Stepwise substitution in a nanobody directed at a DUF6593 domain-containing protein

The target was a DUF6593 domain-containing protein from Phanerochaete, of which the chain used here may be a single domain. The binder was a nanobody of 113 residues.

Target sequence: MDLIMSHSDPLKTELSTPDGRVLYSVSTPFKLSNCTTKILKYTPNDGVPEPSGSMQEVARINWHSIHPTRIIYNGQIMEVDKFLPRAGRFTDSRTFVGPDGRTYKWELSRAWHLDVDGEQPTTVVKYHYDNIFTRKKARLEVDASALDILDLIVVTWIYMEKTLRDTIAAASAA

Starting binder sequence: EVQLVESGGGVVQPGGSLRLSCVASRIDVGSRIMAWYRQTPGNQRDWLATIMTSGSTFYADSVKGRFTVSRDNAKNTVYLQMNSLRPEDTALYYCRDWLFGYWGQGTLVTVSS

Computed backbone of the complex, before any changes:
């Protein structure tokens, strides 16, 4: 399944199916400090068209410059370094244990991709940047085997992508 | 404060069955990812089964086909049906919200001939 981004900014976008149905709305109201990103999910109501149907906040991310960033998922506080620890002290890769007991790992190549451990690691999510030359929109490509954790994929990808873009921005300003 | 109370443990012969219950307060089990774990003395807790908010279920290989997780939202209760019990299933059994982290007292299951 592809989740197509309406905008390339992970903090201010909609994520839609290829047929144009919006599944997630991501917003980050401007603040001078300690911004909060809210992630809403459209819940289907017996054929009622989205996005006018039921919208439910599934997560928020409390960004902080001094204190650890926290993810609130279904009303529960998840400290990022506890839930999504770094895979090692010299990498930006992070892991989480899914509700299926498997370890998932965000790895960076040209873009973030999510691998699940086994005898051979399997890629279950790939992020694709937009392409201005082909006019293709950015998207998350999610394997069918990972659709049961789609909310966690979206939330953790936003964290990983924003953190990456902040690092790139800081390096460019130097 | 969230409370999860496990019950239904006991002594059973190999090949027998038990149904464990986990009654929740101050959370709605239908809106949470709920999981069962077990622990033997001197070992870390092992994940057994998960029920998603969608109703989808996942099982550890050691219990797949023998254990079934379910829930009753009206009773705010999660169940673990354990069939074809083996001596290695002897443990303290815990339920919890997959994300939210207090461990209760658990319920003891003893499988012995």
């Amino acid at each position: 399944m592809d989740l197509i981004m309406s905008h390339s900014d992970p903090l201010k976008t909609e994520l839609s199916t290829p047929d144009g149905r919006v599944l997630y709305s991501v917003s980050t109201p401007f603040k001078l400090s300690n911004c909060t990103t809210k992630i809403l999910k459209y819940t289907p109501n017996d054929g009622v068209p989205e996005p006018s149907g039921s919208m439910q906040e599934v997560a928020r991310i409390n960004w902080h410059s001094i204190h650890p960033t926290r993810i609130i998922y279904n009303g529960q506080i998840m400290e990022v370094d506890k839930f999504l620890p770094r895979a090692g002290r010299f990498t930006d890769s992070r892991t989480f244990v899914g509700p299926d007991g498997r370890t998932y790992k965000w790895e960076l190549s040209r873009a973030w991709h999510l691998d699940v451990d086994g005898e051979q690691p399997t890629t279950v999510v790939k992020y694709h940047y937009d392409n201005i030359f082909t006019r293709k929109k950015a998207r998350l490509e999610v394997d069918a085997s990972a659709l049961d954790i789609l909310d966690l994929i979206v939330v953790t990808w936003i964290y990983m992508e924003k953190t990456l873009r902040d690092t790139i921005a800081a390096a460019s300003a130097a | 404060e969230v409370q999860l109370v496990e019950s239904g443990g006991g002594v059973v012969q190999p090949g027998g069955s038990l149904r464990l219950s986990c009654v929740a307060s101050r959370i709605d089990v239908g809106s949470r990812i709920m999981a069962w774990y077990r622990q033997t003395p001197g070992n870390q807790r092992d994940w057994l089964a998960t029920i998603m908010t969608s109703g989808s279920t996942f099982y550890a290989d050691s219990v797949k086909g023998r254990f079934t997780v379910s829930r009753d939202n009206a009773k705010n209760t999660v169940y673990l049906q354990m069939n074809s019990l083996r001596p290695e299933d002897t443990a303290l059994y815990y339920c919890r919200d997959w994300l939210f982290g207090y461990w209760g007292q658990g319920t003891l299951v003893t499988v012995s001939s």

Every structure and every effect described here was computed, the effects by comparing interface scores from a structure prediction model; nothing was measured, and whether any of these designs binds in reality is unknown.

The first candidate carried T50→V in CDR2 of the binder. The model gave the starting design, which served as the first template, no dependable placement on the target, so the contacts of T50 could not be stated.

What followed for binding was a predicted impairment, and the template stayed as it was. V50 had no reliable placement either. Valine is close to threonine in size but lacks its hydroxyl, so a lost polar interaction may have been responsible.

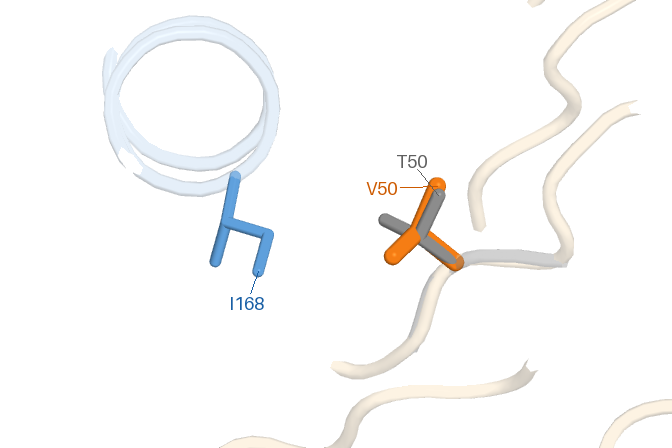
Close-up of T50→V, with the old binder laid onto the new pose: old side chain gray, new one orange, and target residue I168 blue. Each close-up shows one of several predicted models, with close polar atoms joined by dashes; the description keeps to bonds found in a majority of the models.

The next candidate carried F100→L in CDR3, exchanging an aromatic side chain for a smaller, still hydrophobic one. What F100 touched in the template was likewise unresolved.

The predicted consequence of F100→L was preserved binding, with no gain to carry forward. The pose remained uncertain, but the retained hydrophobic character may explain why so little changed.

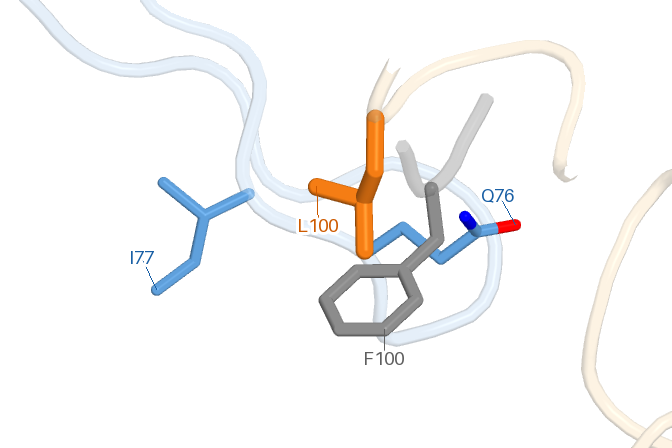
Close-up of F100→L, with target residues Q76 and I77.

Two substitutions were then combined: F58→E in CDR2, which replaced an aromatic ring with a negative charge, and L99→Y in CDR3, which replaced an aliphatic side chain with a larger aromatic one. Neither original residue had contacts that could be assigned with confidence.

Relative to the template, the pair seemed to disfavor complex formation with the target, according to the prediction, and it was not kept. No trustworthy pose emerged, so the contacts did not explain the loss, nor could it be assigned to either position.

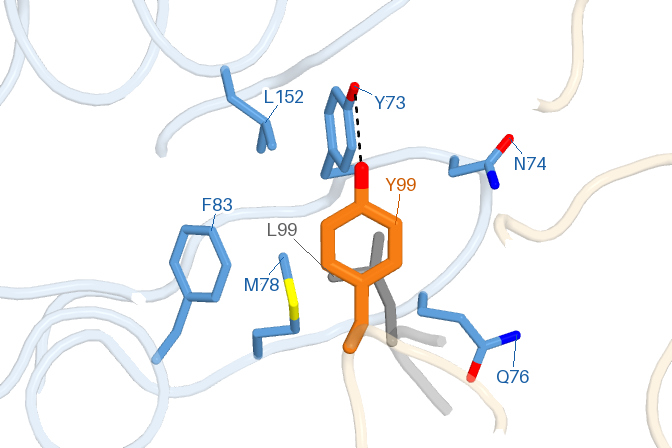
Close-up of L99→Y, with target residues Y73, N74, Q76, M78, F83 and L152.

Another pair followed: S31→L in CDR1, from small and polar to hydrophobic, and F58→R in CDR2, from aromatic to positively charged. The template still offered no firm contacts for S31 or F58.

Carrying S31→L and F58→R, the binder was predicted to bind worse than the template, which was retained. The modelled placement was again unreliable, and the cause of the loss stayed open.

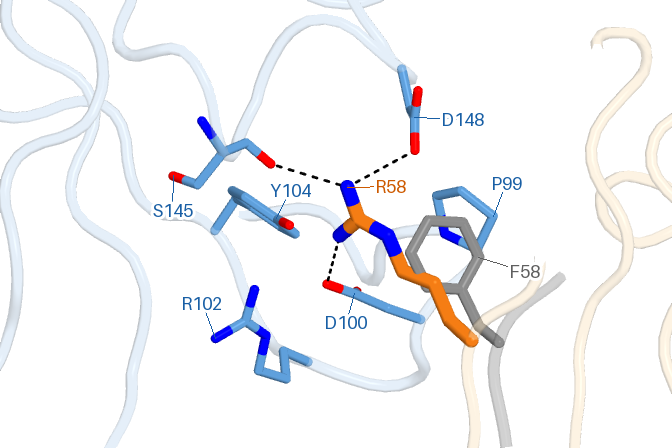
Close-up of F58→R, with target residues P99, D100, R102, Y104, S145 and D148.

The following candidate changed two aromatic residues of CDR3, W98→V and F100→T. Both new side chains are much smaller, and the contacts of the old ones were not yet defined.

Seemingly, this variant's predicted affinity for the target was lower than the template's, and neither substitution was carried forward. No dependable contacts were available, but the loss of aromatic surface is a plausible cause. F100→L had been tolerated, which hints, without proving it, that W98 mattered more.

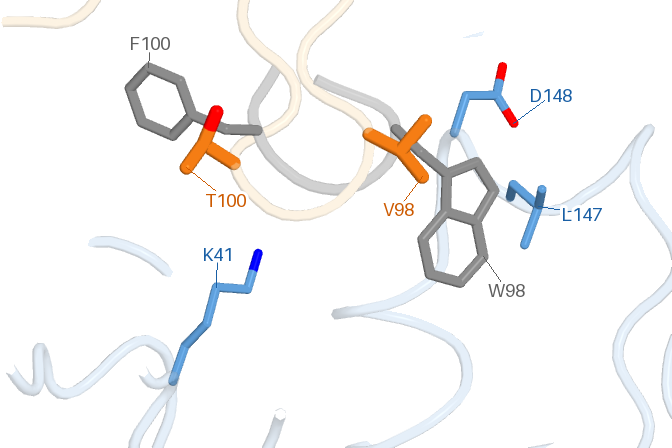
Close-up of W98→V and F100→T, with the old binder laid onto the new pose and target residues K41, L147 and D148.

Position 58 was then changed alone, by F58→Y. This kept the aromatic ring and added a hydroxyl group; the contacts of F58 in the template were still unknown.

What followed was a predicted enhancement of binding, and the candidate became the new template. A confident interface now appeared, in which the binder's Y58 packed against target D100 and hydrogen-bonded to target D148. The added hydroxyl probably accounts for the improvement, since phenylalanine has no group able to form that bond.

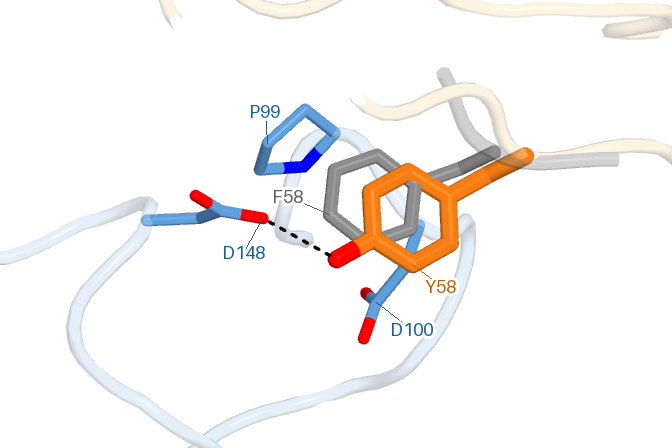
Close-up of F58→Y, with target residues P99, D100 and D148.

On this template, T50→I and L99→F were introduced together. The side chain of T50 hydrogen-bonded to the backbone of target P99 and packed against the same residue, while the binder's L99 lay against target Y73, M78 and F83.

The predicted consequence of the pair was strongly weakened binding, and the template was unchanged. The confident pose was lost. Isoleucine cannot replace the hydrogen bond of T50, which agrees with the earlier failure of T50→V, but the share due to L99→F could not be separated.

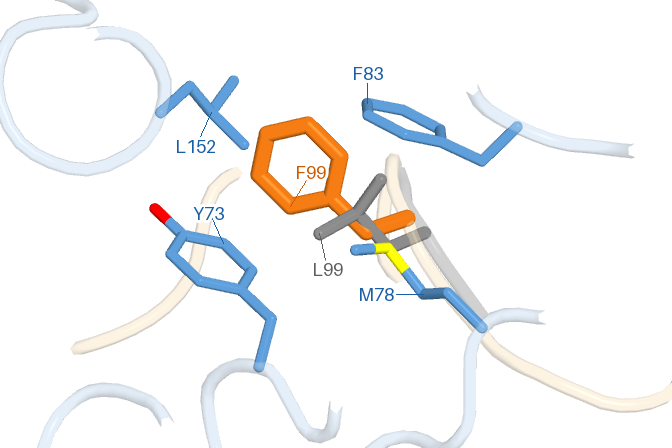
Close-up of L99→F, with the variant laid onto the earlier design's pose and target residues Y73, M78, F83 and L152.

The next candidate carried Y58→W alone, replacing the tyrosine that packed against target D100 and hydrogen-bonded to target D148 with a bulkier aromatic residue.

Relative to the template, Y58→W seemed to disfavor complex formation in the prediction, and Y58 was kept. The placement was no longer reliable. Tryptophan is larger and lacks the tyrosine hydroxyl, so either poor fit or the missing polar group may have contributed.

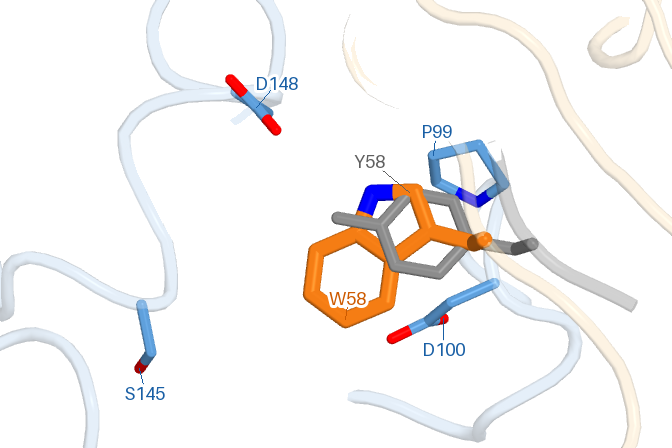
Close-up of Y58→W, with target residues P99, D100, S145 and D148.

M52→L and Y58→F, both in CDR2, were tested together. M52 packed against target P99 and D148; Y58 held its contacts with target D100 and D148. The second substitution removed only the hydroxyl of the tyrosine.

Carrying both, the binder was predicted to bind worse than the template, which again stood. The model no longer settled on one arrangement. Loss of the hydroxyl fits the earlier gain from F58→Y, although M52→L may have added to the damage.

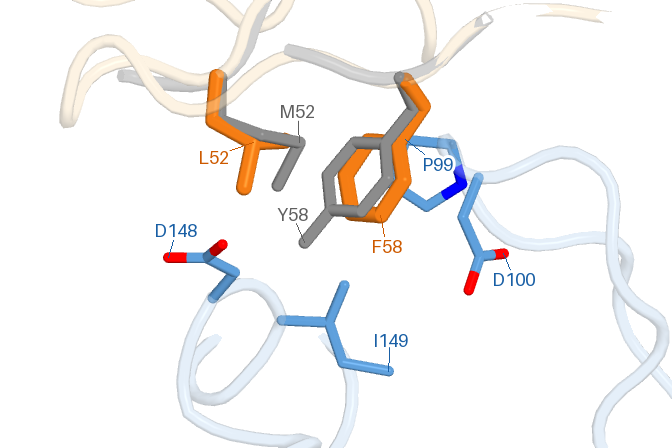
Close-up of M52→L and Y58→F, with the variant laid onto the earlier design's pose and target residues P99, D100, D148 and I149.

A further pair joined R32→H in CDR1 to Y58→V in CDR2. The side chain of R32 hydrogen-bonded to the backbone of target N74, and Y58 still contacted target D100 and D148.

Seemingly, the variant's predicted affinity was far lower than the template's, and both original residues were retained. No confident contacts survived. Valine offers neither the ring nor the hydroxyl of tyrosine, which may explain part of the loss; the contribution of R32→H remained unknown.

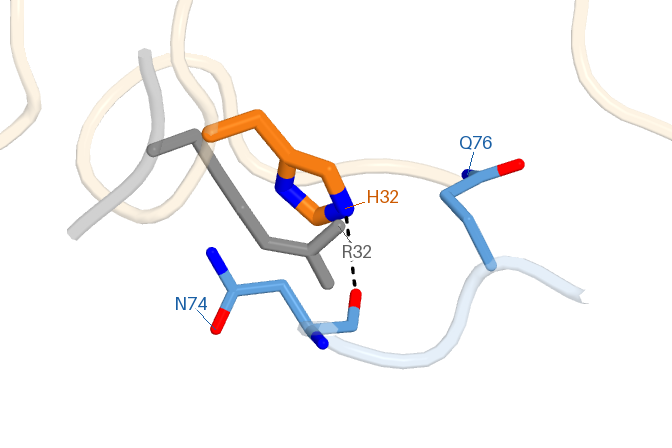
Close-up of R32→H, with target residues N74 and Q76.

Y58→D was then examined on its own. It put a short, acidic side chain where the tyrosine had met the target's D100 and D148.

What followed was a large predicted impairment of binding, so the tyrosine remained. The pose lost its reliability. Repulsion between the new negative charge and the two target aspartates is a likely reason.

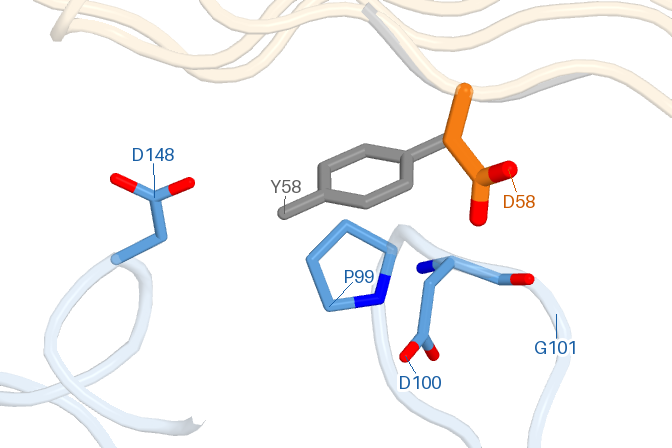
Close-up of Y58→D, with the variant laid onto the earlier design's pose and target residues P99, D100, G101 and D148.

Attention returned to CDR3 with the single substitution L99→P. In the template, L99 packed against target Y73, M78 and F83.

The predicted consequence of L99→P was greatly strengthened binding, and the candidate became the new template. The binder's P99 kept the packing against target Y73 and F83 but not M78. Nearby, the backbones of binder D97 and F100 both gained hydrogen bonds to target Q76, and F100 also packed against target F83. Proline restricts the backbone, so it may have favored a loop shape suited to these contacts.

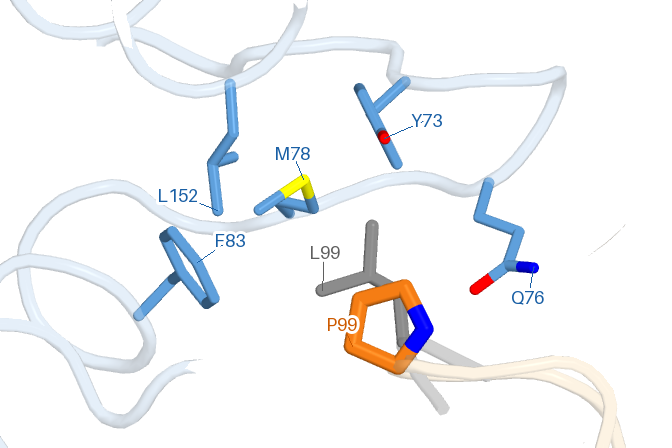
Close-up of L99→P, with target residues Y73, Q76, M78, F83 and L152.

D28→T in CDR1 and G101→I in CDR3 came next. D28 had no steady contact with the target, whereas the backbone of the binder's G101 hydrogen-bonded to target Q76.

Relative to the template, the pair seemed to disfavor complex formation in the prediction, and it was not adopted. T28 also lacked a steady contact, and I101 only grazed target Q76 and I77. The backbone bonds of binder positions 97 and 101 to target Q76 disappeared, as did the bonds of S56 and Y58 to target D148, while M52 gained packing against target D100. The bulk of isoleucine in place of glycine may have disturbed the loop.

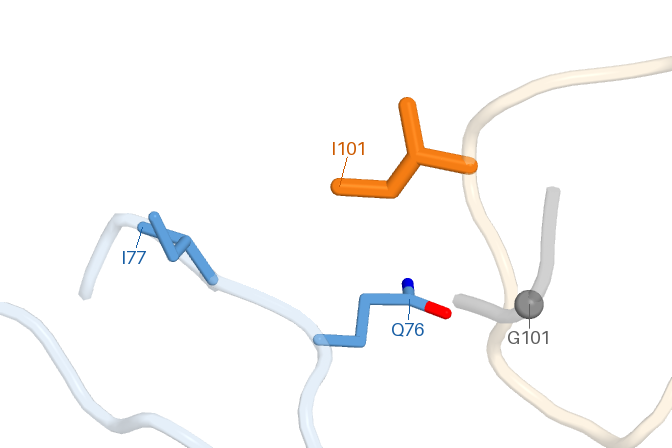
Close-up of G101→I, with the old binder laid onto the new pose and target residues Q76 and I77.

G101→A tested the same position alone, with the smallest possible addition of a side chain. The template glycine again made its backbone hydrogen bond to target Q76.

Carrying G101→A, the binder was predicted to bind worse than the template, and the glycine was kept. A101 had only slight contact with target Q76. The backbone bond from binder D97 was lost too, together with packing of binder P99 on target F83 and of F100 on target M78. Even a methyl group, it appears, was poorly accommodated here.

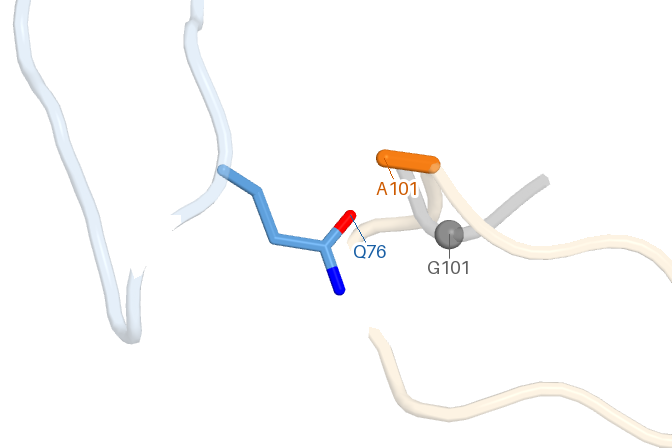
Close-up of G101→A, with target residue Q76.

The next candidate combined R32→L in CDR1 with W98→L in CDR3. R32 now made only light contact with target N74 and Q76. W98 was more deeply engaged: its backbone hydrogen-bonded to target Q76, and its side chain packed against target F83, G98, P99 and L152.

Seemingly, this variant's predicted affinity was far lower than the template's, which was left unaltered. No dependable pose remained. Leucine covers less surface than tryptophan, a probable factor given the many contacts of W98, but the removal of the arginine could not be excluded as another.

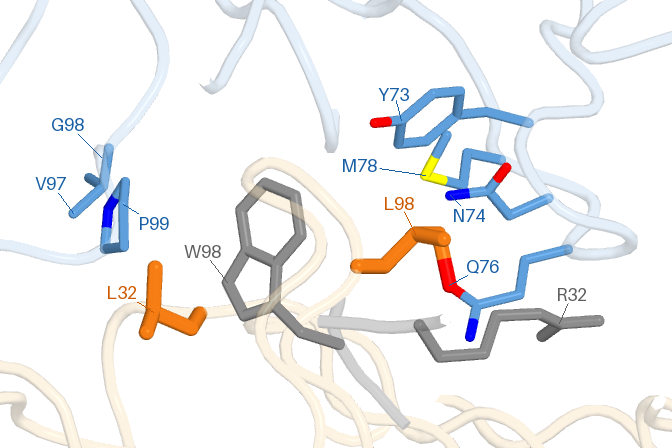
Close-up of R32→L and W98→L, with target residues Y73, N74, Q76, M78, V97, G98 and P99.

F100→T was then tried alone. The backbone of F100 hydrogen-bonded to target Q76, and its ring packed against target Q76, M78 and F83.

What followed for binding was, by prediction, no net effect, and the phenylalanine stayed in the template. T100 kept the backbone bond and the packing on target M78, and added another hydrogen bond to target Q76. The binder's P99 gained packing on target M78, while I33 lost its packing on target P99. The new polar contact may have offset the lost aromatic packing.

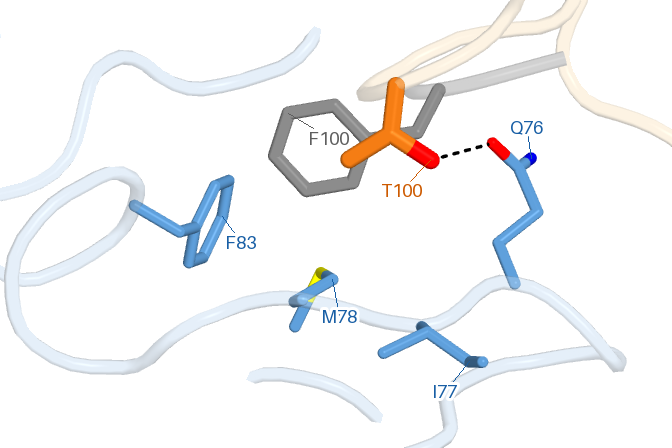
Close-up of F100→T, with target residues Q76, I77, M78 and F83.

D28→T reappeared, now paired with S56→R in CDR2. D28 still had no steady target contact; S56 hydrogen-bonded to target D148.

The predicted consequence of the pair was strengthened binding, and the candidate became the new template. R56 packed against target D148 and formed a salt bridge with it, whereas T28 remained without steady contact. R32 now packed on target N74 and G75, and the backbone of I33 hydrogen-bonded to target N74. In exchange, I33 left target P99, M52 left target D148, and S54 lost its hydrogen bond to D148. The attraction of opposite charges at position 56 is the likeliest reason, though D28→T was not tested alone.

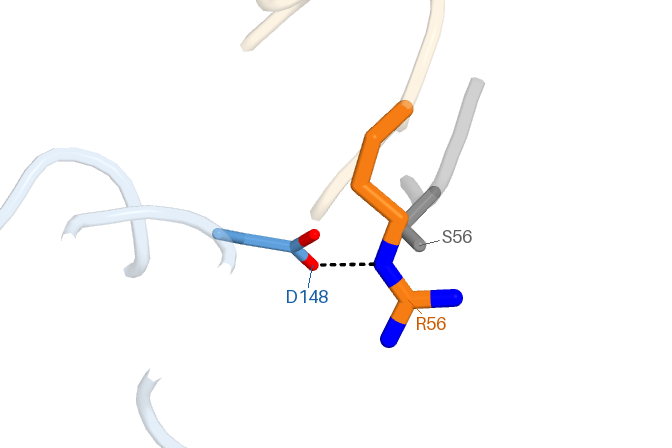
Close-up of S56→R, with target residue D148.

The following candidate carried D97→L in CDR3. In the template, D97 met the target through a backbone hydrogen bond to Q76.

Relative to the template, D97→L seemed to disfavor complex formation in the prediction, and D97 was retained. L97 packed on target Q76 but no longer made the backbone bond. R32 gained a side-chain hydrogen bond to the backbone of target N74 and M52 regained target D148, but R32 lost its packing on G75 and I33 both its contacts with N74. Hydrophobic packing on a polar glutamine was probably a poor substitute for the lost bonds.

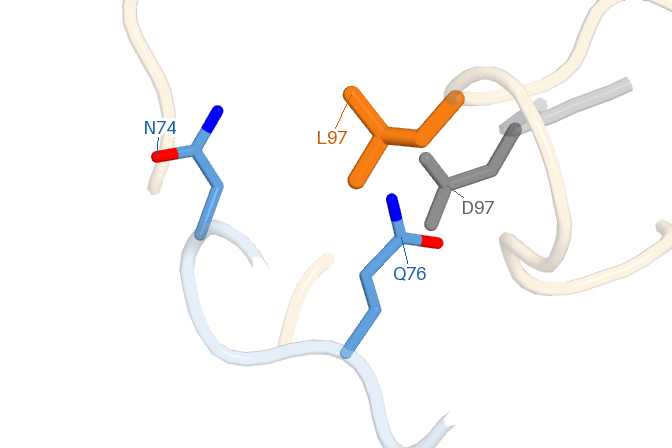
Close-up of D97→L, with target residues N74 and Q76.

The best design overall was therefore the candidate that joined D28→T and S56→R to the earlier F58→Y and L99→P. It was predicted to bind far better than the starting design, through an interface modelled with confidence.

Final binder sequence: EVQLVESGGGVVQPGGSLRLSCVASRITVGSRIMAWYRQTPGNQRDWLATIMTSGRTYYADSVKGRFTVSRDNAKNTVYLQMNSLRPEDTALYYCRDWPFGYWGQGTLVTVSS

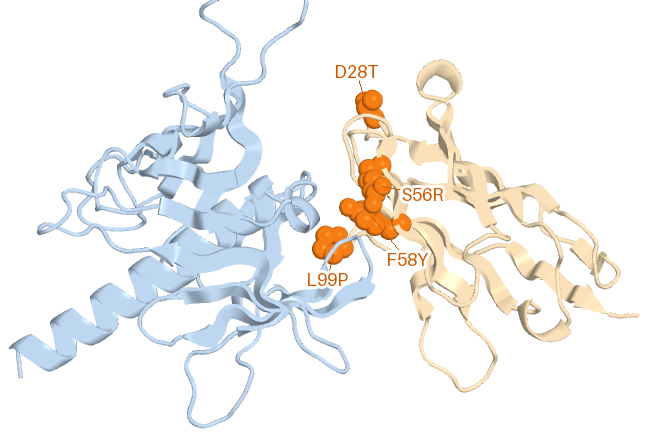
The whole final complex, with the target in pale blue, the binder in pale orange, and the side chains that differ from the start as orange spheres.

Taken together, the predictions favored a binder that answers two features of this target. The first is the acidic patch formed by target D100 and D148. Position 58 called for tyrosine, whose ring and hydroxyl were both used; every alternative tried there fared worse, although some were tested in company. An arginine at position 56 suited D148, with some doubt because D28→T accompanied it, and an acidic side chain facing this patch is best avoided. Position 50 favored a threonine, able to hydrogen-bond to the backbone of target P99, over aliphatic residues of similar size.

The second feature is the strand region around target Q76, with the hydrophobic residues Y73, M78 and F83 beside it. Here the predictions favored a CDR3 loop that places its backbone against Q76: proline at position 99, glycine without any added side chain at 101, and aspartate rather than leucine at 97. A large aromatic residue at 98 appeared valuable, but it was replaced only alongside other changes, and the same caution applies to R32. Position 100 was more permissive, since leucine and threonine each did about as well there as phenylalanine.